The starting design is an antibody Fv modelled against a winged helix-turn-helix domain-containing protein from Pseudomonas. Its heavy chain (HC) and light chain (LC) lie across the target's strands and the neighbouring loops and helices.

Target sequence: MNKKKADQTANHNHSPCHSTSAFAQRARILERLREGPADTLSLRCDLSVLMPAPRVLELKQRGFDIETHRISTIDENGTVHHGVALYVLREVAK

Starting design: VH: QVQLVQSGAEVKKPGASVKVSCKASGYTFKYYSINWVRQAPGQGLEWMGEIFPQFGGTYYDEKFQGRVTMTRDTSISTAYMELSRLRSDDTAVYYCARYGYGPTYYLDYWGQGTTVTVSS VL: DIQMTQSPSFLSASVGDRVTITCRASQSVNSWLAWYQQKPEKAPKRLIYKASTLQSGVPSRFSGSGSGTEFTLTISSLQPEDFATYYCQQDRKYPFTFGQGTKLEIK

This is the structural model for those sequences.
């Protein structure tokens, strides 16, 4: 059975898409990580989370088991970036 | 249903390169990494590396660093693994596998394997 | 790198037997361990993930246990179709290493 991303198009408010609160950003990160691993660039680009590392730390402090791996990636200019964080949700907090 | 279909068998000479393809279907390709695993005849599974399709992020096992390149084309949901400067001990079946649907995070679907034979 | 060591390397057992395969990690992988079954000339198939969670569609005679550095796969009543090679894999830290495998032969 395929897992679907929540459909947000029916919500005219679009508040989750524009919110910069730490709470809203953590909620978006959790939703995304339940779908699979995500790197720092994905969190910035897809979720509008400007500084993913502090938000992930806050989630860990709240009891979520998130592992961080380091990968290489290529930006839009063809420049290779090493040591890019990749986040993996391992366990859900109570 | 999730399916990974790999390119056909290859026979190569030492010093050549091989590029194996892995076409994915039945899921959103850009959200799940593809891992590459090989198995020499009569031997166990050997993890080679991983690629994340959205931004092309990769990690390679040190023993393949400098010889392996993993790429993808998201427009056709296809991942690639290229191994250069082939040696006879690179003879193996090469598998692609999807990294699991969260929160499971393991190799849940595997391609059928691609046999690469390196002989003089 | 985290080395994964399986024991035994080969196991011969009869239908109906209880079979136990052990996997040891050179450093803790918490619960981040999966078990795979591979039949000849086939791709591996995931049986168990996160040490003890059974993959959907896998018979309940299969179970996994352990955490940290020591893990077991148990087949409670061996069936003829369980003739295969079994691998553990950790995915806590790169590279995501496999055990060397355990070949299970049915008498």
């Amino acid at each position: 059975m395929n897992k679907k991303k929540a459909d947000q198009t029916a919500n005219h408010n679009h508040s989750p898409c524009h919110s910069t609160s730490a709470f809203a950003q953590r909620a978006r990160i959790l939703e995304r990580l339940r779908e699979g691993p995500a790197d720092t660039l994905s969190l910035r680009c897809d979720l509008s989370v400007l500084m993913p590392a502090p938000r992930v730390l806050e989630l860990k402090q709240r009891g979520f088991d998130i592992e961080t791996h380091r990968i290489s990636t290529i930006d839009e200019n063809g420049t290779v970036h090493h040591g890019v964080a990749l986040y993996v949700l391992r366990e859900v907090a109570k | 249903q999730v399916q990974l279909v790999q390119s056909g068998a290859e026979v190569k000479k030492p010093g050549a390169s091989v590029k194996v393809s892995c076409k994915a279907s039945g899921y959103t390709f850009k959200y799940y990494s593809i891992n590459w695993v090989r198995q020499a005849p009569g031997q166990g599974l050997e993890w080679m590396g991983e690629i994340f399709p959205q931004f092309g992020g990769t990690y390679y096992d040190e023993k393949f660093q400098g010889r392996v390149t993993m790429t993808r084309d998201t427009s056709i949901s296809t991942a690639y693994m290229e191994l250069s400067r082939l040696r006879s001990d690179d003879t193996a079946v090469y598998y692609c596998a999807r990294y699991g649907y969260g929160p499971t995070y393991y190799l849940d679907y595997w391609g059928q394997g691609t046999t690469v034979t390196v002989s003089s | 790198d985290i080395q994964m060591t399986q024991s035994p390397s080969f196991l011969s057992a009869s239908v109906g037997d209880r079979v136990t395969i052990t996997c040891r990690a050179s450093q803790s992988v918490n619960s981040w361990l999966a078990w795979y079954q591979q039949k000849p000339e086939k791709a591996p198939k995931r049986l168990i993930y996160k040490a003890s969670t059974l993959q959907s569609g896998v018979p309940s005679r299969f179970s996994g246990s352990g955490s940290g550095t020591e893990f077991t796969l148990t087949i409670s009543s061996l069936q003829p179709e369980d003739f295969a090679t079994y691998y553990c894999q950790q995915d806590r830290k790169y590279p995501f290493t496999f055990g060397q495998g355990t070949k299970l032969e049915i008498k």

Numbering is sequential along each chain. In CDR-H2, HC F52 rests on target P37 and L86, HC F55 lies against target L41, S42 and C45, and HC T58 forms a backbone hydrogen bond with target S72. CDR-H3 covers the surface around target P37. LC W32 and D91 engage target R90, while LC R92 makes a salt bridge with target E67. All structures and effects here come from computation, with none measured by experiment. Each round is compared with the working design, the best variant up to that point.

In round 1, LC F96T is predicted to be severely damaging. The CDR-L3 phenylalanine only grazes target H69, yet the threonine variant cannot be placed reliably on the target. So light a contact does not explain the loss, although the ring may help support the surrounding loops.

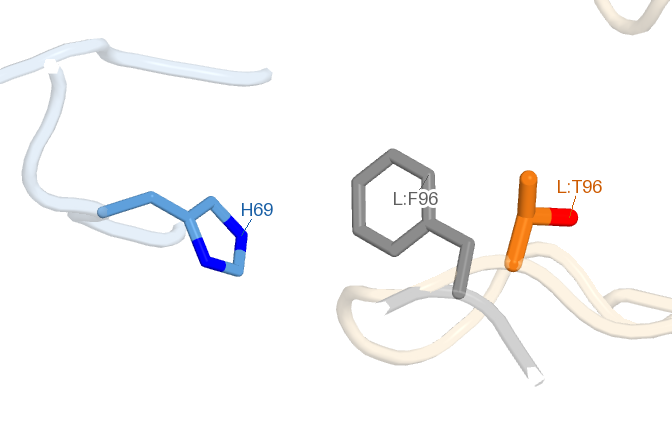
LC F96T beside target H69, with the old side chain gray, the new one orange and the target blue. These views use one predicted model apiece and draw its polar contacts as dashes; the text goes by what most predictions agree on, which may be fewer bonds.

Round 2 combines HC P53I/P103V/Y105A, which underperforms in silico. Beforehand, HC P53 has no stable contact, HC P103 brushes target R34, and HC Y105 covers target G36, P37, V88 and L89. The variant has no dependable pose. Replacing the prolines could reshape their loops and alanine offers less packing surface, but these effects cannot be separated.

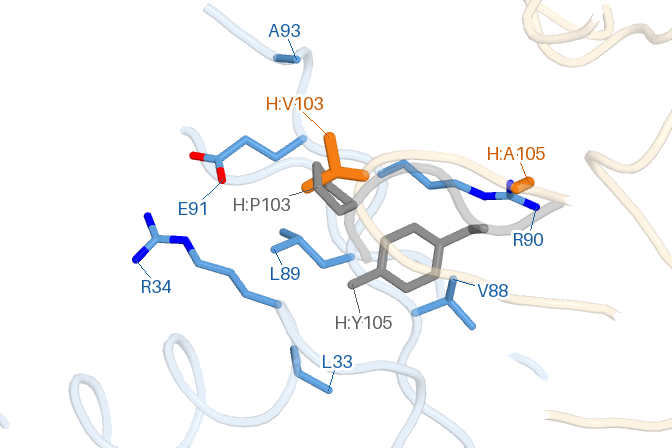
HC Y105A and P103V near target R34, V88, L89 and R90.

LC Y94W, in round 3, is expected to be a far weaker binder. The tyrosine sits against target H69 and I71, and with tryptophan no convincing arrangement emerges. Both residues are aromatic, so the larger indole may simply fit this strand surface poorly.

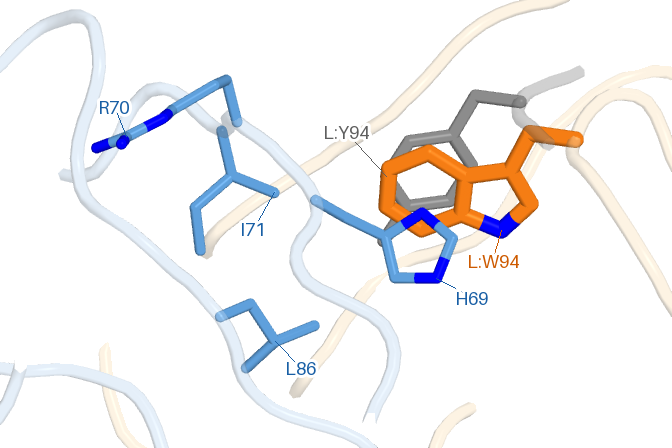
LC Y94W with target H69, R70, I71 and L86.

Round 4 pairs HC Y105L with LC W32Y and is predicted to be tolerated, without gain. The leucine gives up the old tyrosine's contacts and touches target R90 instead. LC Y32 keeps a ring against target R90, also meets E67, and hydrogen-bonds to target D65. Gains and losses may cancel, and the starting design stays in place.

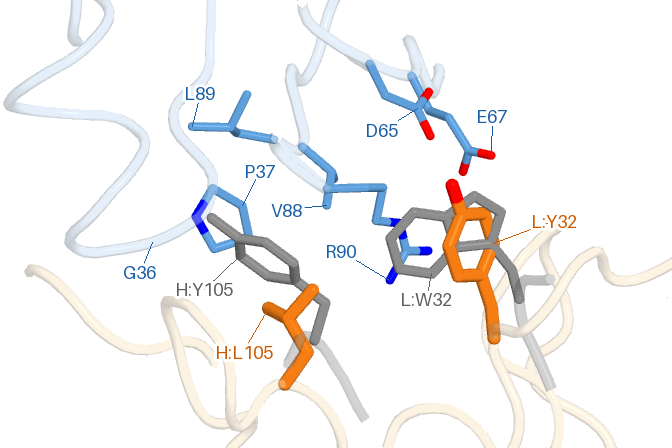
HC Y105L and LC W32Y among target P37, D65, E67, V88 and R90.

In round 5, HC Q54N/Y99H/Y105S is predicted to bind more tightly and becomes the working design. The shorter amide of HC N54 preserves the hydrogen bonds to target S42 and D46. HC Y99 and Y105 both lean on target P37, whereas neither replacement makes a lasting contact. These contacts do not account for the gain, and no single substitution can be credited.

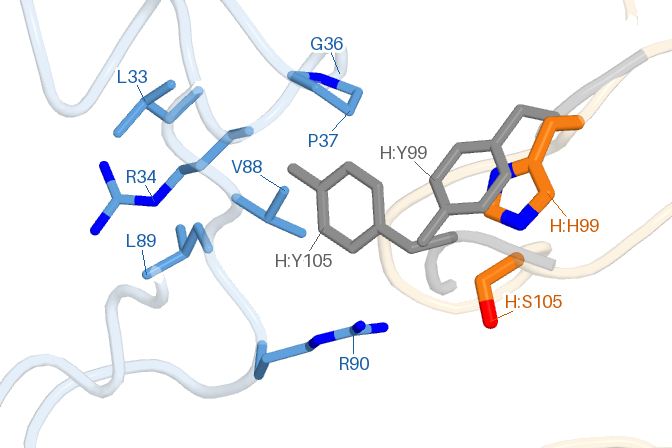
HC Y105S and Y99H near target G36, P37, V88 and L89.

Round 6 brings HC Y31E/G57Y and LC W32P, a set predicted to be very harmful. In the working design, HC Y31 skims target R32 and E35, HC G57 lies lightly along target I71 to T73, and LC W32 rests on target R90. The variant cannot be confidently positioned. Proline removes an aromatic face well suited to arginine, and a bulky replacement for glycine may crowd the target strand.

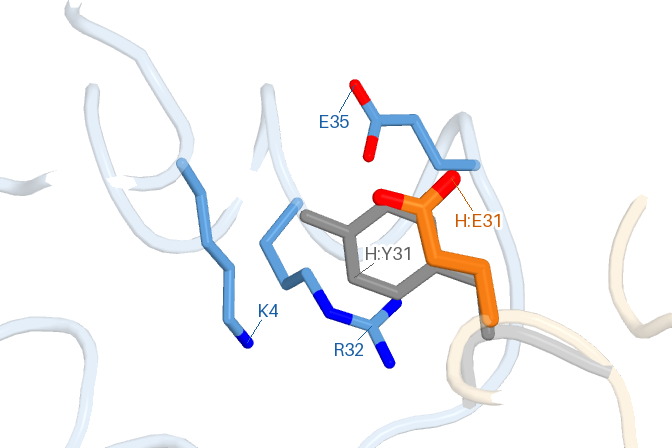
HC Y31E near target K4, R32 and E35, with the variant laid onto the earlier pose.

With HC Y31D/G57Q and LC D91Y, round 7 underperforms in silico by a wide margin. The same lightly engaged HC positions change, along with LC D91, which holds target R90 through a salt bridge and a backbone hydrogen bond. No reliable pose results. Tyrosine cannot supply the negative charge, a plausible cost, though the HC substitutions may contribute.

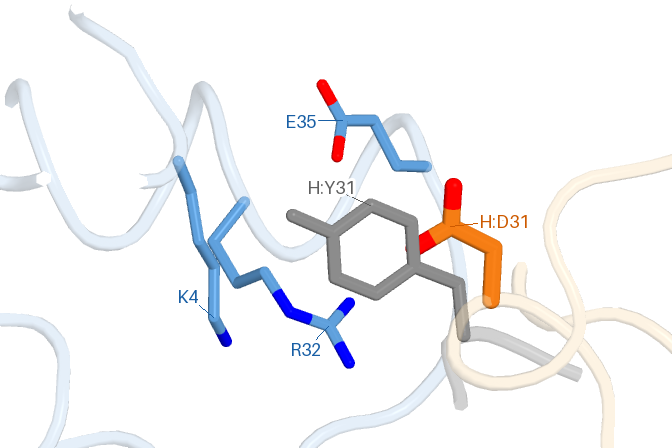
HC Y31D near target K4, R32 and E35, with the variant superimposed on the earlier pose.

HC Y31E/N54M, in round 8, is predicted to bind more weakly. Neither new residue keeps a steady contact, and methionine lacks the amide that bonded to target S42 and D46. The pose shifts: HC F55 leaves target L41, S42 and C45 for I71 and L86, and HC Y101 reaches target V88. The new packing apparently fails to offset the combined cost of the substitutions.

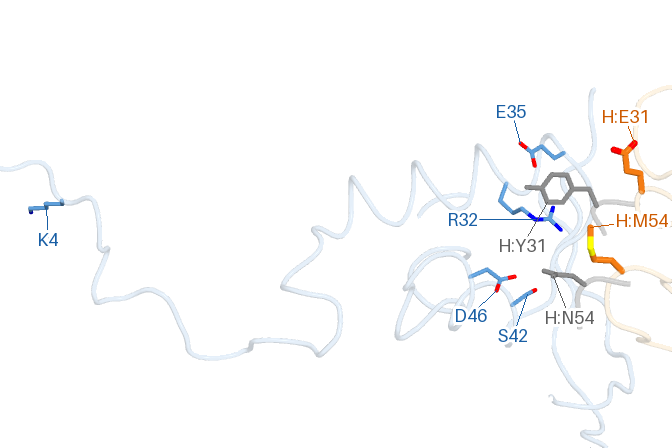
HC N54M and Y31E with target R32, E35, S42 and D46.

The round 9 substitution, HC G56N, is predicted to be advantageous and is carried forward. Where glycine only brushes target S72 and T73, asparagine forms a backbone-to-backbone hydrogen bond with target I74. The pose moves, taking HC F55 from target L41 to D39, I71 and L86, and HC N54 loses its bonds to target S42 and D46. Since the new bond uses main-chain atoms, asparagine may act by favoring a loop shape that fits the target strand.

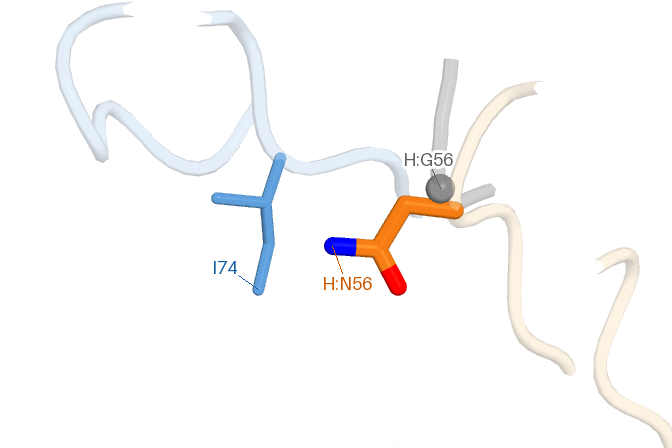
HC G56N beside target I74.

Round 10 joins HC G57Q to LC W32E/K93N and is predicted to be highly damaging. LC K93 has no stable contact to lose, but HC G57 borders the target strand and LC W32 covers target R90. Although glutamate could in principle pair with that arginine, the variant finds no credible pose. As in round 6, crowding at the glycine or loss of the ring could be responsible.

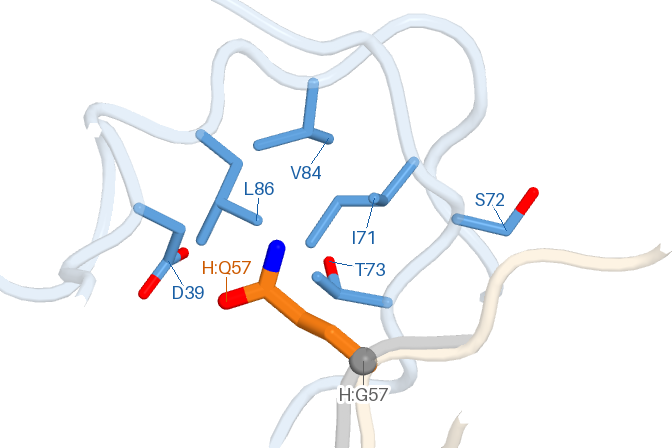
HC G57Q near target I71, S72, T73 and L86, with the variant laid onto the earlier pose.

In round 11, HC N56G with LC W32Y is expected to give a weaker binder. The restored glycine loses the backbone bond to target I74, while LC Y32 stays against target R90 and again bonds to D65. Because LC W32Y belongs to a tolerated pair in round 4 and HC G56N helps alone in round 9, the reversion is the likelier cause.

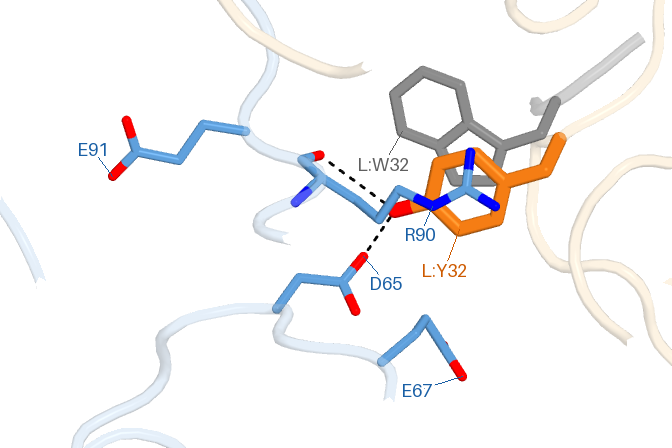
LC W32Y with target D65, E67, R90 and E91.

HC S105Y, in round 12, is predicted to be harmless but no improvement, so serine remains. Neither residue contacts the target steadily. The tyrosine does not recover the packing it has in the starting design, perhaps because the binder now sits differently.

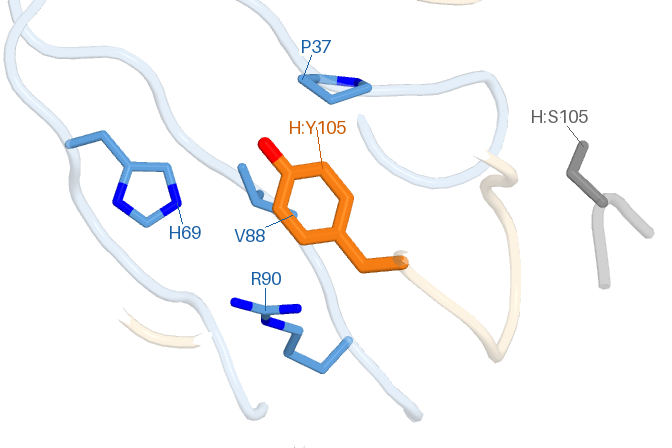
HC S105Y with target P37, H69, V88 and R90, the old binder being laid onto the new pose.

Round 13 introduces HC F55H, which is predicted to bind much more weakly. Phenylalanine lies against target D39, I71 and L86. Histidine keeps target D39, touches S42 and makes a backbone hydrogen bond to T73, but it leaves the aliphatic side chains, and the bond from HC N56 to target I74 disappears. The smaller, more polar ring seems poorly matched to the hydrophobic patch that may anchor this loop.

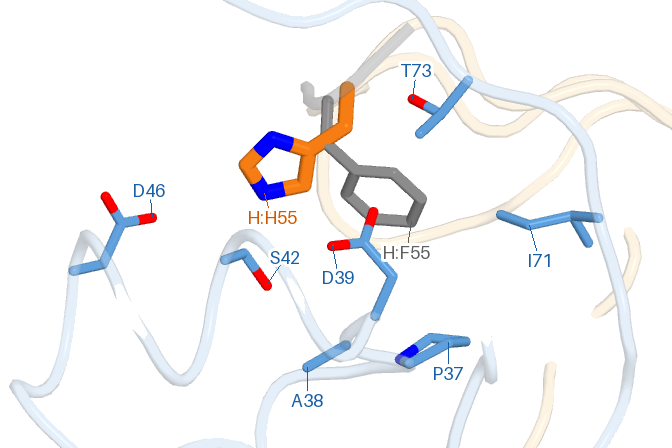
HC F55H among target D39, S42, I71 and T73.

In round 14, HC S105Y/L107E outperforms the working design in silico and replaces it. Neither position has a steady target contact before or after. Elsewhere, LC R92 gains packing against target E67 and a backbone hydrogen bond to target R90, while LC Y94 loses touch with target I71. Since HC S105Y alone is neutral, the gain points to HC L107E, at least alongside that tyrosine. It presumably acts indirectly, perhaps by adjusting how CDR-H3 and the light chain sit together.

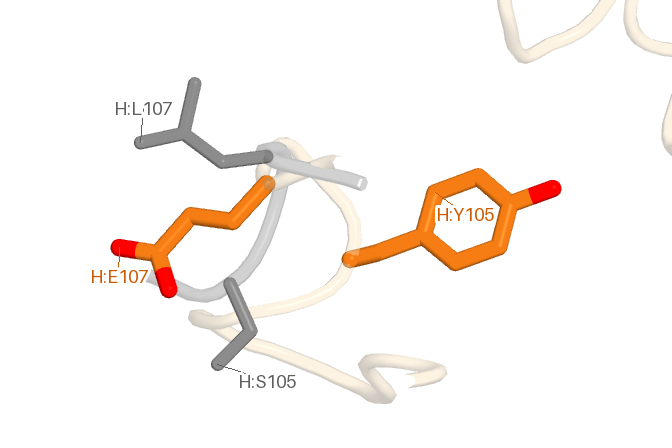
HC S105Y and L107E, with the old binder laid onto the new pose and no target residue near enough to draw.

HC P103V, in round 15, is predicted to be tolerated with no clear benefit and is not retained. Proline rests on target E35, whereas valine just reaches target R34. This suggests that the contact with the target helix contributes little.

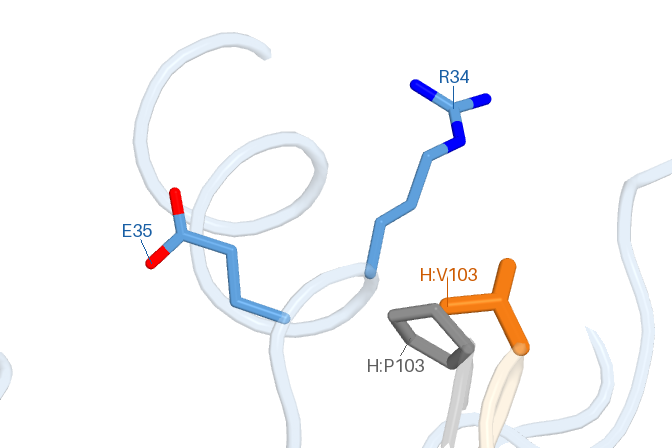
HC P103V beside target R34 and E35.

The best design in the series is that of round 14, which is predicted to bind far more tightly than the start, although its modelled interface is only moderately confident. It carries HC Q54N/G56N/Y99H/L107E, with HC position 105 back at tyrosine and the light chain unchanged.

Final design: VH: QVQLVQSGAEVKKPGASVKVSCKASGYTFKYYSINWVRQAPGQGLEWMGEIFPNFNGTYYDEKFQGRVTMTRDTSISTAYMELSRLRSDDTAVYYCARHGYGPTYYEDYWGQGTTVTVSS VL: DIQMTQSPSFLSASVGDRVTITCRASQSVNSWLAWYQQKPEKAPKRLIYKASTLQSGVPSRFSGSGSGTEFTLTISSLQPEDFATYYCQQDRKYPFTFGQGTKLEIK

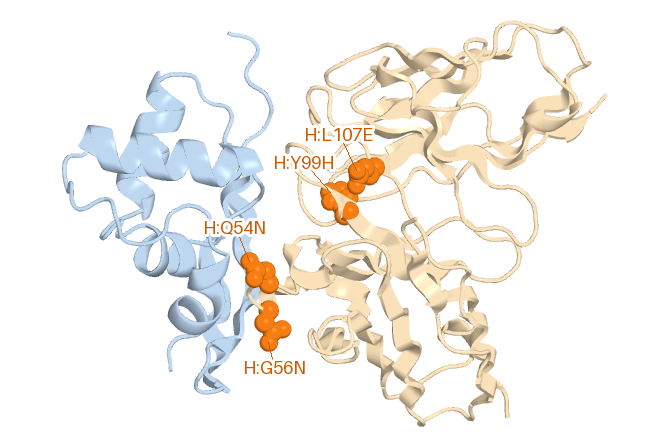
The whole final complex, with the target pale blue, the binder pale orange and side chains that differ from the start as orange spheres.

The predictions favor a binder that combines backbone pairing along the target's strand with aromatic cover of the hydrophobic surface beside it. HC T58 bonds to target S72, while HC F52, F55 and Y101 together cover target P37, I71, L86 and V88. Asparagine is preferred to glycine at HC 56, although its bond to target I74 is not among the final model's main contacts. On the light chain, the preferred arrangement is an aromatic ring at LC 32 and aspartate at LC 91 beside target R90, arginine at LC 92 against target E67, and tyrosine at LC 94 on target H69. HC 103 and 105 allow some variation, and glutamate is favored at HC 107 without a direct contact.

The predictions argue most directly against histidine at HC 55, tryptophan at LC 94 and threonine at LC 96. Enlarging HC G57, making HC 31 acidic, removing the ring at LC 32 and replacing LC D91 also look unfavorable, though the evidence for each comes only from combined substitutions.